Client: The target is aldehyde-activating protein from Gammaproteobacteria.

Target sequence: MNYSSTCSCGKVAIKISLPKNIEEYEPRACDCDFCMARSLSYLSDSNGQLKVYHSSELEPFKQGSEQASFWQCSSCHDLVVVTCEIDNHTKGAINARMFEKQYNLKPAVSVSPKTLAPEEKLNRWNTVWLKVEFCD

Starting minibinder: NKKLKKLKKKAYRILYRIYQEAVKEYNFSKNGRGVIRAMLRAMVRDPRPDSERYFRSFIAFMAED

Co-folded model of the target and the binder:
Amino acid sequence: MNYSSTCSCGKVAIKISLPKNIEEYEPRACDCDFCMARSLSYLSDSNGQLKVYHSSELEPFKQGSEQASFWQCSSCHDLVVVTCEIDNHTKGAINARMFEKQYNLKPAVSVSPKTLAPEEKLNRWNTVWLKVEFCD
Amino acid sequence: NKKLKKLKKKAYRILYRIYQEAVKEYNFSKNGRGVIRAMLRAMVRDPRPDSERYFRSFIAFMAED
């Protein structure tokens, strides 16, 4: 199933391919201070794919343990996607807010990835995160 | 700025025509059409010499299954 959205200003677009209906996913809310302060939650599926169009308009930043990159629109500052590099592949999770206006998403469930060792965190992301392609 | 307003009006006319042709040719969802219009507005706000080619490339990206 294919879904699309943009950041608030329209400069960045995404297409996500998911094996299930997007409303069947439980968004995951990280309980770290950064994610809680911004009410961030994420959608992913290891059998899904995310394509990000106009990726040159995104700016990366690091937070917490700095294992993952957070990508926000350089103009409107919407957080679009969080990624990491695993074995020369980009894996990531989409900010659920990208779809909350179009769909009735389930309530987010709290998760605590900060309690995992760095290698355990990478293994988790590899099993649950999307394949990500940045496009221009 | 007179030159910039003229450039934006020209860009809008060209890109909107491409959008109209695309919605006739492809069966975009309501959400997909909204995404394409949002990108159109962003490109008109910052018009460039390659905006037409880039917007056609974006339409192809949106139409690909």

Consultant: All structures and effects discussed here are computed, not measured by experiment.

Client: What does Y54K, in the binder's third helix, do to predicted affinity?

Consultant: The starting design has no reliable pose, so Tyr54's contacts are unknown. The mutation raises predicted affinity greatly and becomes the baseline. Lys54 makes a backbone hydrogen bond to target Tyr53. That bond doesn't require lysine, so the gain may come from removing an ill-fitting ring.

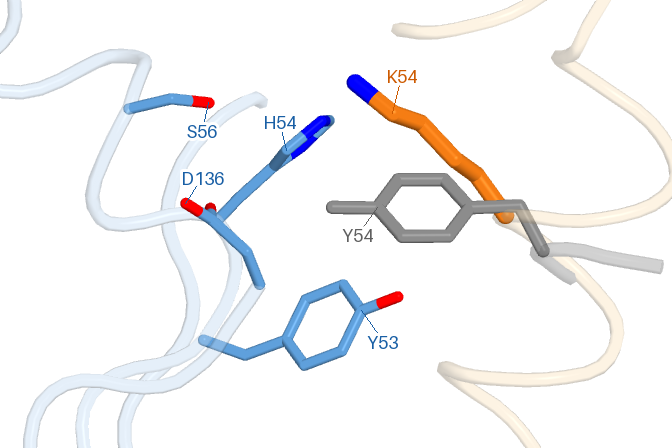
Y54K near target Tyr53 and His54, with the old side chain gray, the new one orange and target residues blue. Dashes in these pictures mark polar contacts in a single prediction; some don't hold up in repeat predictions, and the text doesn't count them.

Client: Ser57, in the same helix, hydrogen-bonds to target Tyr53. What's the binding outcome of S57V?

Consultant: A large predicted reduction, so serine stays. The variant has no dependable pose, possibly because valine puts a branched hydrocarbon where a hydroxyl was bonding.

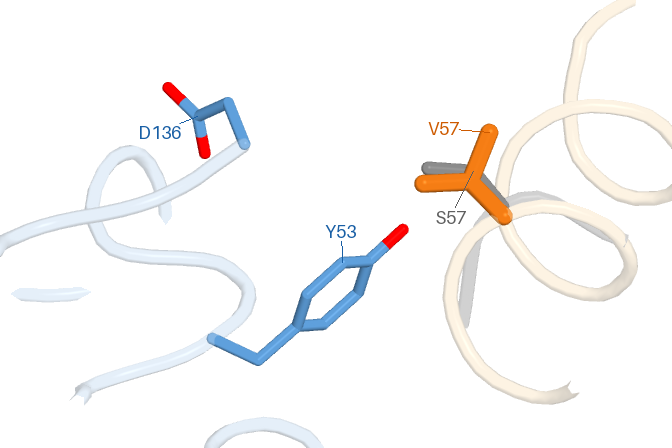
S57V laid onto the earlier pose, beside target Tyr53 and Asp136.

Client: In binder helix 2, Gly34 has no steady contact and Ala38 grazes target Thr6 and Gly10. What's your verdict on G34R+A38K?

Consultant: Favourable; predicted binding goes up, and both join the baseline. Lys38 lies against target Thr6 and Gly10, hydrogen-bonding to Thr6 and the Ser8 backbone. Arg34 brushes target Gln102, and binder Phe61 gains contact with target Val52. Longer reach may help, but neither mutation can be credited alone.

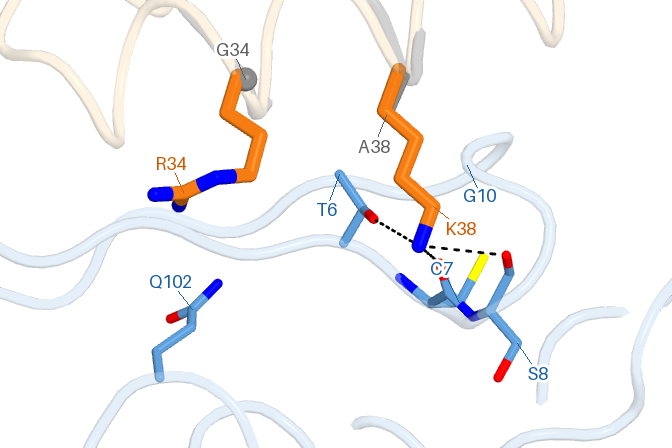
G34R+A38K with target Thr6, Ser8, Gly10 and Gln102.

Client: In helix 3, Phe58 rests on target Ala13 and Tyr53, and Met62 on target Lys15. What does F58M+M62D do to binding?

Consultant: It weakens predicted binding sharply, and the baseline stands. No clear pose remains. Losing hydrophobic packing at either position, or both, could be responsible.

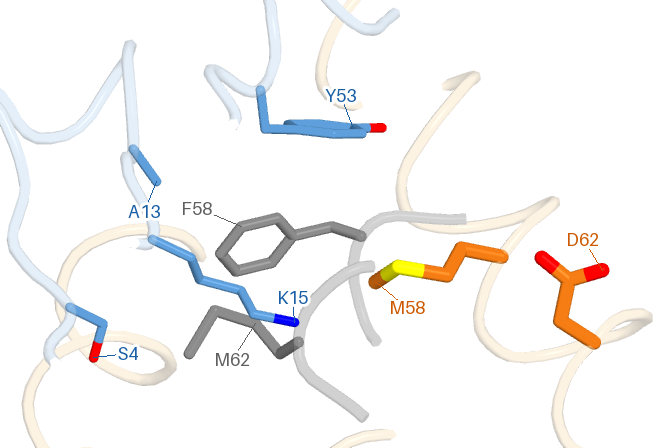
F58M+M62D laid onto the earlier pose, near target Ala13, Lys15 and Tyr53.

Client: Binder Ser57 now only skims target Tyr53 and Asp136. Assume S57L is introduced. Is binding predicted to drop?

Consultant: Yes, steeply, so serine remains. The pose is uncertain, as with valine, suggesting that aliphatic side chains suit this partly polar spot poorly.

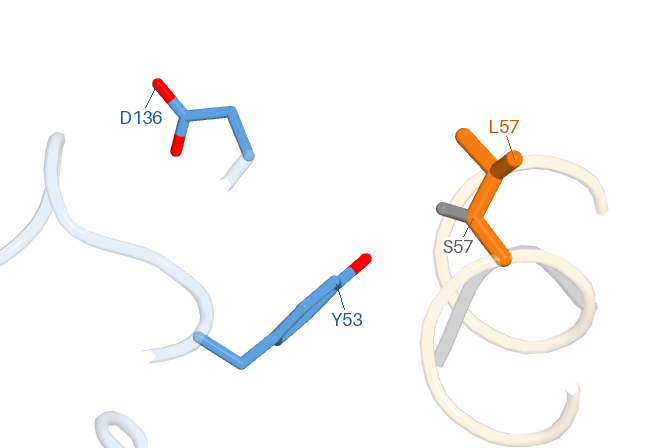
S57L laid onto the earlier pose, beside target Tyr53 and Asp136.

Client: Glu64, in the binder's tail, makes a salt bridge with target Lys51 and a backbone hydrogen bond to target Lys15. What does E64Q do to affinity?

Consultant: It lowers predicted affinity, so we keep glutamate. Gln64 retains the backbone bond but loses the salt bridge. The side chains are similar in size, which points to the missing charge.

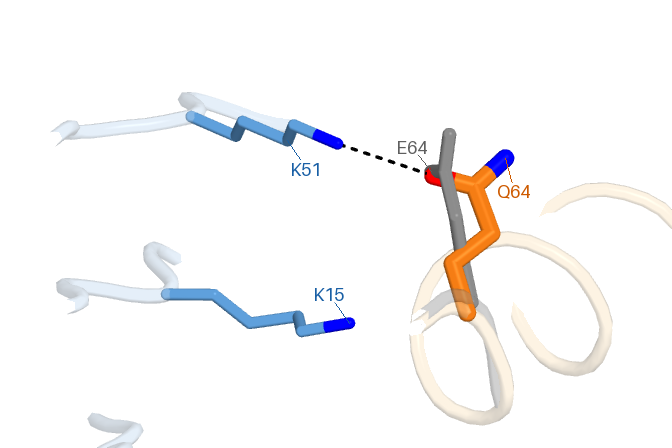
E64Q with target Lys15 and Lys51.

Client: Ala60, in helix 3, has no lasting target contact. What's the binding outcome of A60K?

Consultant: No meaningful predicted shift, and the baseline is unchanged. Lys60 doesn't engage the target either, which probably explains it.

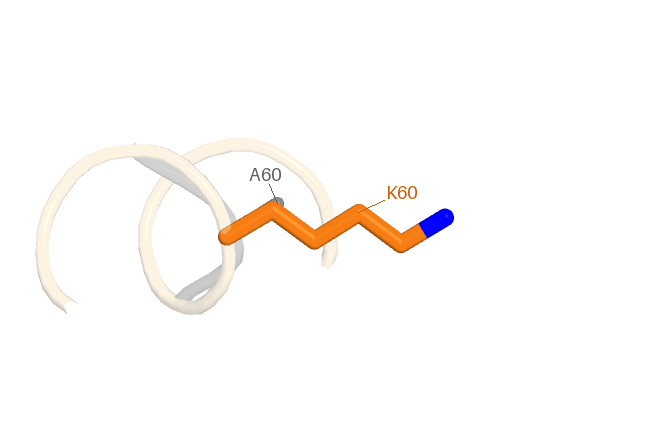
A60K, with no target residue close enough to draw.

Client: Asn31, in helix 2, hydrogen-bonds to both the backbone and side chain of target Ser4. What verdict would you give N31S?

Consultant: Unfavourable; modelled binding goes down, so asparagine stays. Ser31 only brushes target Ser4 and Gln102, and binder Phe61 loses target Val52. Serine seems too short to reproduce the amide's bonds.

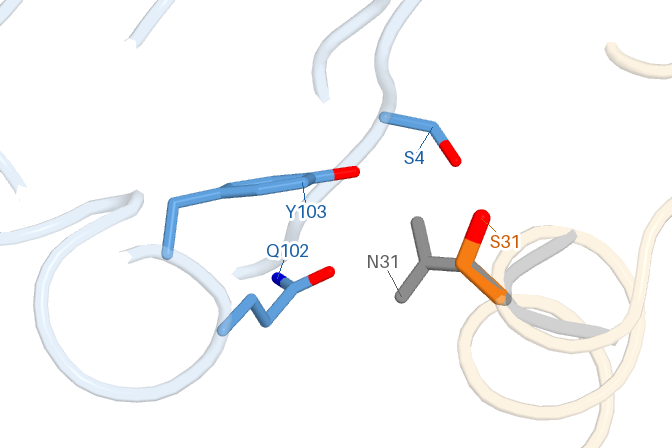
N31S with target Ser4, Gln102 and Tyr103.

Client: Met39, also in helix 2, sits against target Lys11 and Tyr53. What does M39L do to binding?

Consultant: It greatly weakens predicted binding and is set aside. Leu39 meets the same residues, so the contacts don't explain the loss. Perhaps flexible, unbranched methionine fits more closely.

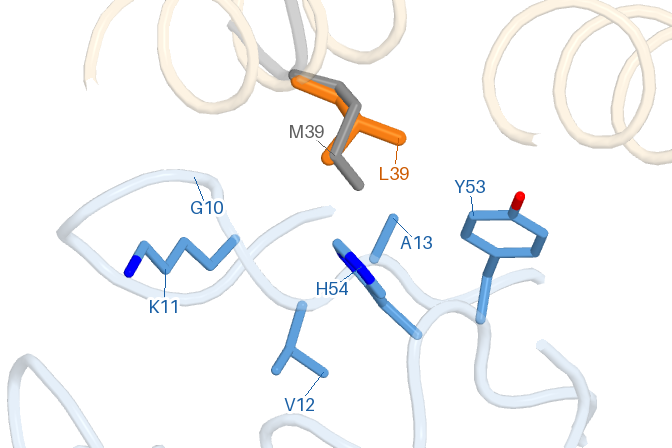
M39L with target Lys11, Val12 and Tyr53.

Client: Gly32, in that helix, lightly touches target Ser4. Assume G32D is introduced. Is binding predicted to drop?

Consultant: No, it's predicted to rise, and Asp32 enters the baseline. It hydrogen-bonds to target Ser4. Binder Arg34 also settles against target Gln102, and binder Met62 gains a backbone hydrogen bond to target Lys15. Giving the serine another polar partner may steady the wider interface.

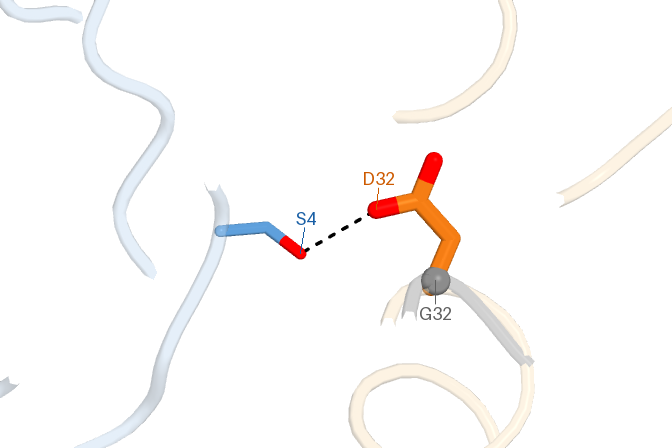
G32D beside target Ser4.

Client: Asp46, in a binder loop, forms a salt bridge with target Lys11, while Lys54 has its backbone bond to target Tyr53. What does D46N+K54I do to affinity?

Consultant: It lowers computed affinity, so neither is kept. Ile54 preserves the backbone bond, but Asn46 hardly reaches target Lys11. The lost charge pair is a plausible cause, though isoleucine may contribute.

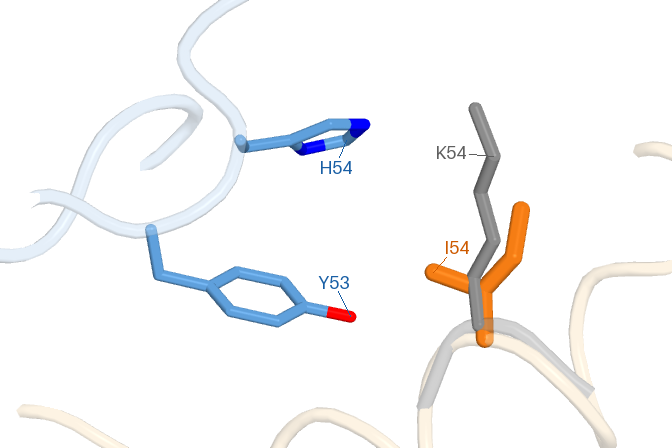
K54I with target Tyr53 and His54.

Client: In this baseline, Ser57 hydrogen-bonds to target Tyr53. What's the binding outcome of S57Y?

Consultant: No meaningful shift is predicted, so serine stays. Tyr57 lies against target Tyr53 and Asp136. Elsewhere in the binder, Met39 gains target Tyr53, Arg34 loses target Gln102, and Arg48 approaches the like charge of target Lys11. Size alone evidently isn't the obstacle at 57; a flat ring bearing a hydroxyl may fit where valine and leucine don't.

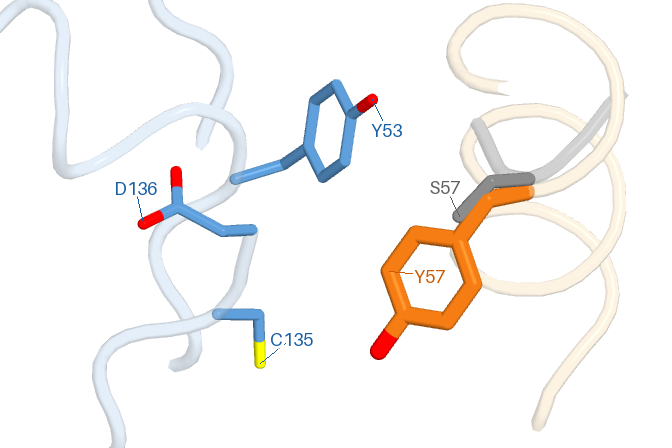
S57Y with target Tyr53, Cys135 and Asp136.

Client: Binder Lys38 hydrogen-bonds to the target's Ser8 backbone and rests on its Gly10. What's your verdict on K38E?

Consultant: Neutral; predicted binding is flat, and lysine is retained. Glu38 merely grazes target Thr6 and Gly10, so neither the positive charge nor that bond appears essential.

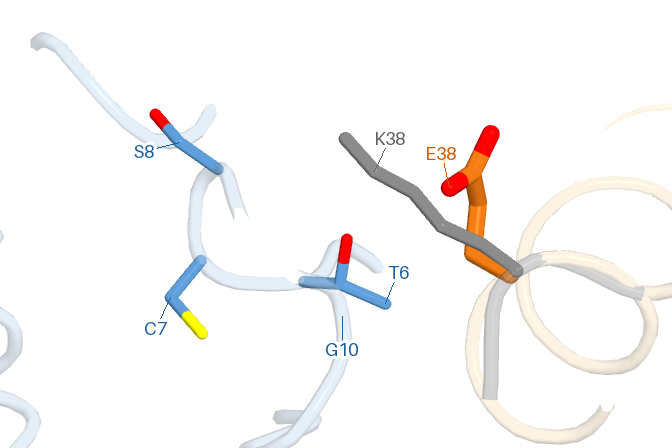
K38E with target Thr6, Ser8 and Gly10.

Client: Binder Asp32 and Ser57 hydrogen-bond to target Ser4 and Tyr53, respectively. What does D32E+S57L do to binding?

Consultant: It weakens predicted binding severely, so the baseline holds. No trustworthy pose emerges. S57L does comparable damage alone in an earlier step and may account for this, leaving the effect of D32E unknown.

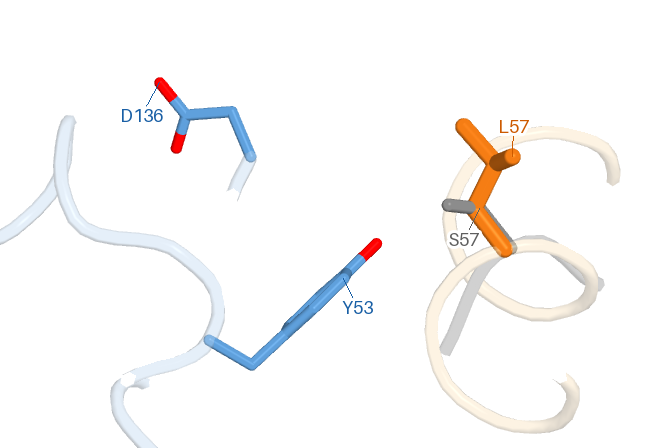
S57L laid onto the earlier pose, near target Tyr53 and Asp136.

Client: Binder Phe58 presses against target Ala13 and Tyr53. Assume F58L is introduced. Is binding predicted to drop?

Consultant: Yes, it's predicted to drop, so phenylalanine stays. Leu58 contacts target Tyr53 and adds a backbone hydrogen bond to it, but loses target Ala13. Binder Ser57 trades its hydrogen bond to that tyrosine for packing, binder Ala42 loses target Lys11, and binder Met39 gains target Thr6. The ring probably spans this patch better than leucine.

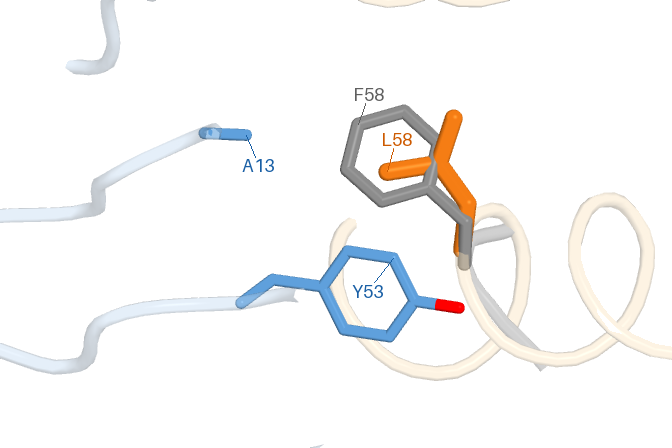
F58L with target Ala13 and Tyr53.

Client: Returning to binder Lys38, against target Ser8 and Gly10, what does K38R do to affinity?

Consultant: Nothing meaningful; predicted affinity holds steady, as does the baseline. Arg38 hydrogen-bonds to the target's Thr6 and its Cys7 and Ser8 backbones, while binder Arg34 loses target Gln102. Extra bonds here may do little more than replace bonds to water.

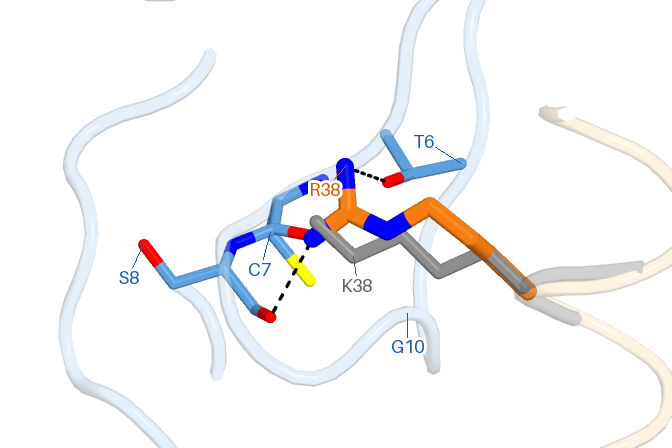
K38R with target Thr6, Cys7 and Ser8.

Client: Phe61, in helix 3, nestles among target Lys15, Lys51, Val52, Tyr53 and Cys135, with a backbone hydrogen bond to Lys15. The binder's terminal Asp65 skims target Lys51. What's the binding outcome of F61M+D65Y?

Consultant: A large predicted reduction, so neither is adopted. The pose shifts, Met61 reaches only target Lys51 and Tyr53, and Tyr65 finds no steady partner. Binder Arg34 and Met62 lose their packing, and binder Ser57 its hydrogen bond. Removing the ring at 61 is the likelier cause, but this step doesn't isolate it.

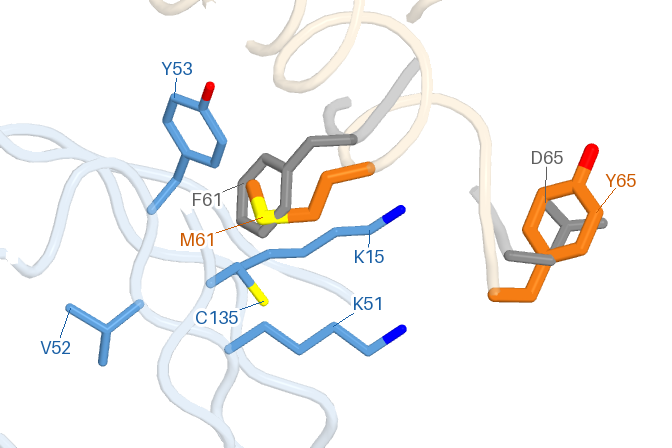
F61M+D65Y with target Lys15, Lys51, Val52, Tyr53 and Cys135.

Client: Binder Asn31 still hydrogen-bonds to target Ser4, now alongside binder Asp32. What verdict would you give N31S here?

Consultant: Neutral; expected binding is flat, and asparagine stays. Ser31 again makes only glancing contact with target Ser4. Binder Asp32 may now cushion the loss, an example of how a mutation's cost can depend on its neighbours.

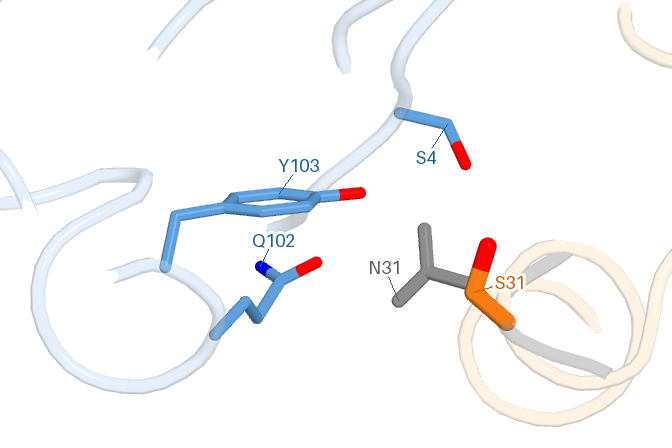
N31S near target Ser4, Gln102 and Tyr103.

Client: Which design ranks best overall?

Consultant: The one carrying G32D+G34R+A38K+Y54K. It has a confidently modelled interface and is predicted to bind far better than the start.

Its sequence: NKKLKKLKKKAYRILYRIYQEAVKEYNFSKNDRRVIRKMLRAMVRDPRPDSERKFRSFIAFMAED

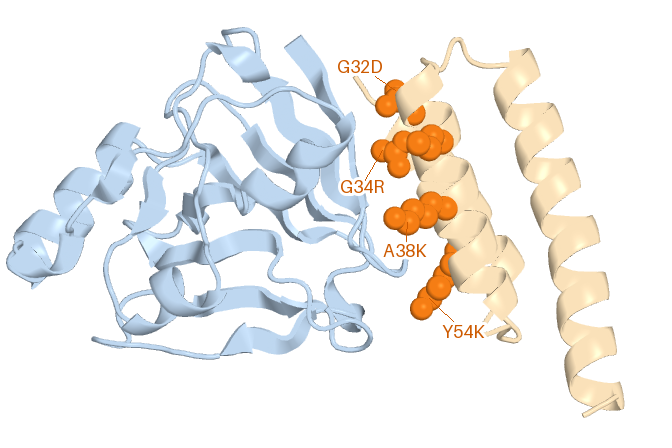
The whole final complex, with the target pale blue, the binder pale orange and side chains that differ from the start as orange spheres.

Client: What does this target want from a binder?

Consultant: The predictions favour a hydrophobic centre with polar edges. In the centre, binder Phe58 and Phe61 place aromatic rings against target Tyr53 and nearby residues, binder Met39 meets target Lys11 and Val12, and binder Met62 covers target Lys15. Binder Val35 and Ala42 add packing along helix 2.

At the edges, they favour hydrogen-bonding side chains at binder 31 and 32 for target Ser4, an acid at 64 for target Lys51, and probably another at 46 for target Lys11. Binder positions 38 and 60 tolerate the charged replacements tried, and 57 accepts serine or tyrosine.

They argue against tyrosine in place of lysine at 54, valine or leucine at 57, leucine at 39 or 58, neutralising 64, and probably removing the ring at 61. In the centre, shape appears to matter enough that even swapping one hydrophobic residue for another can be costly.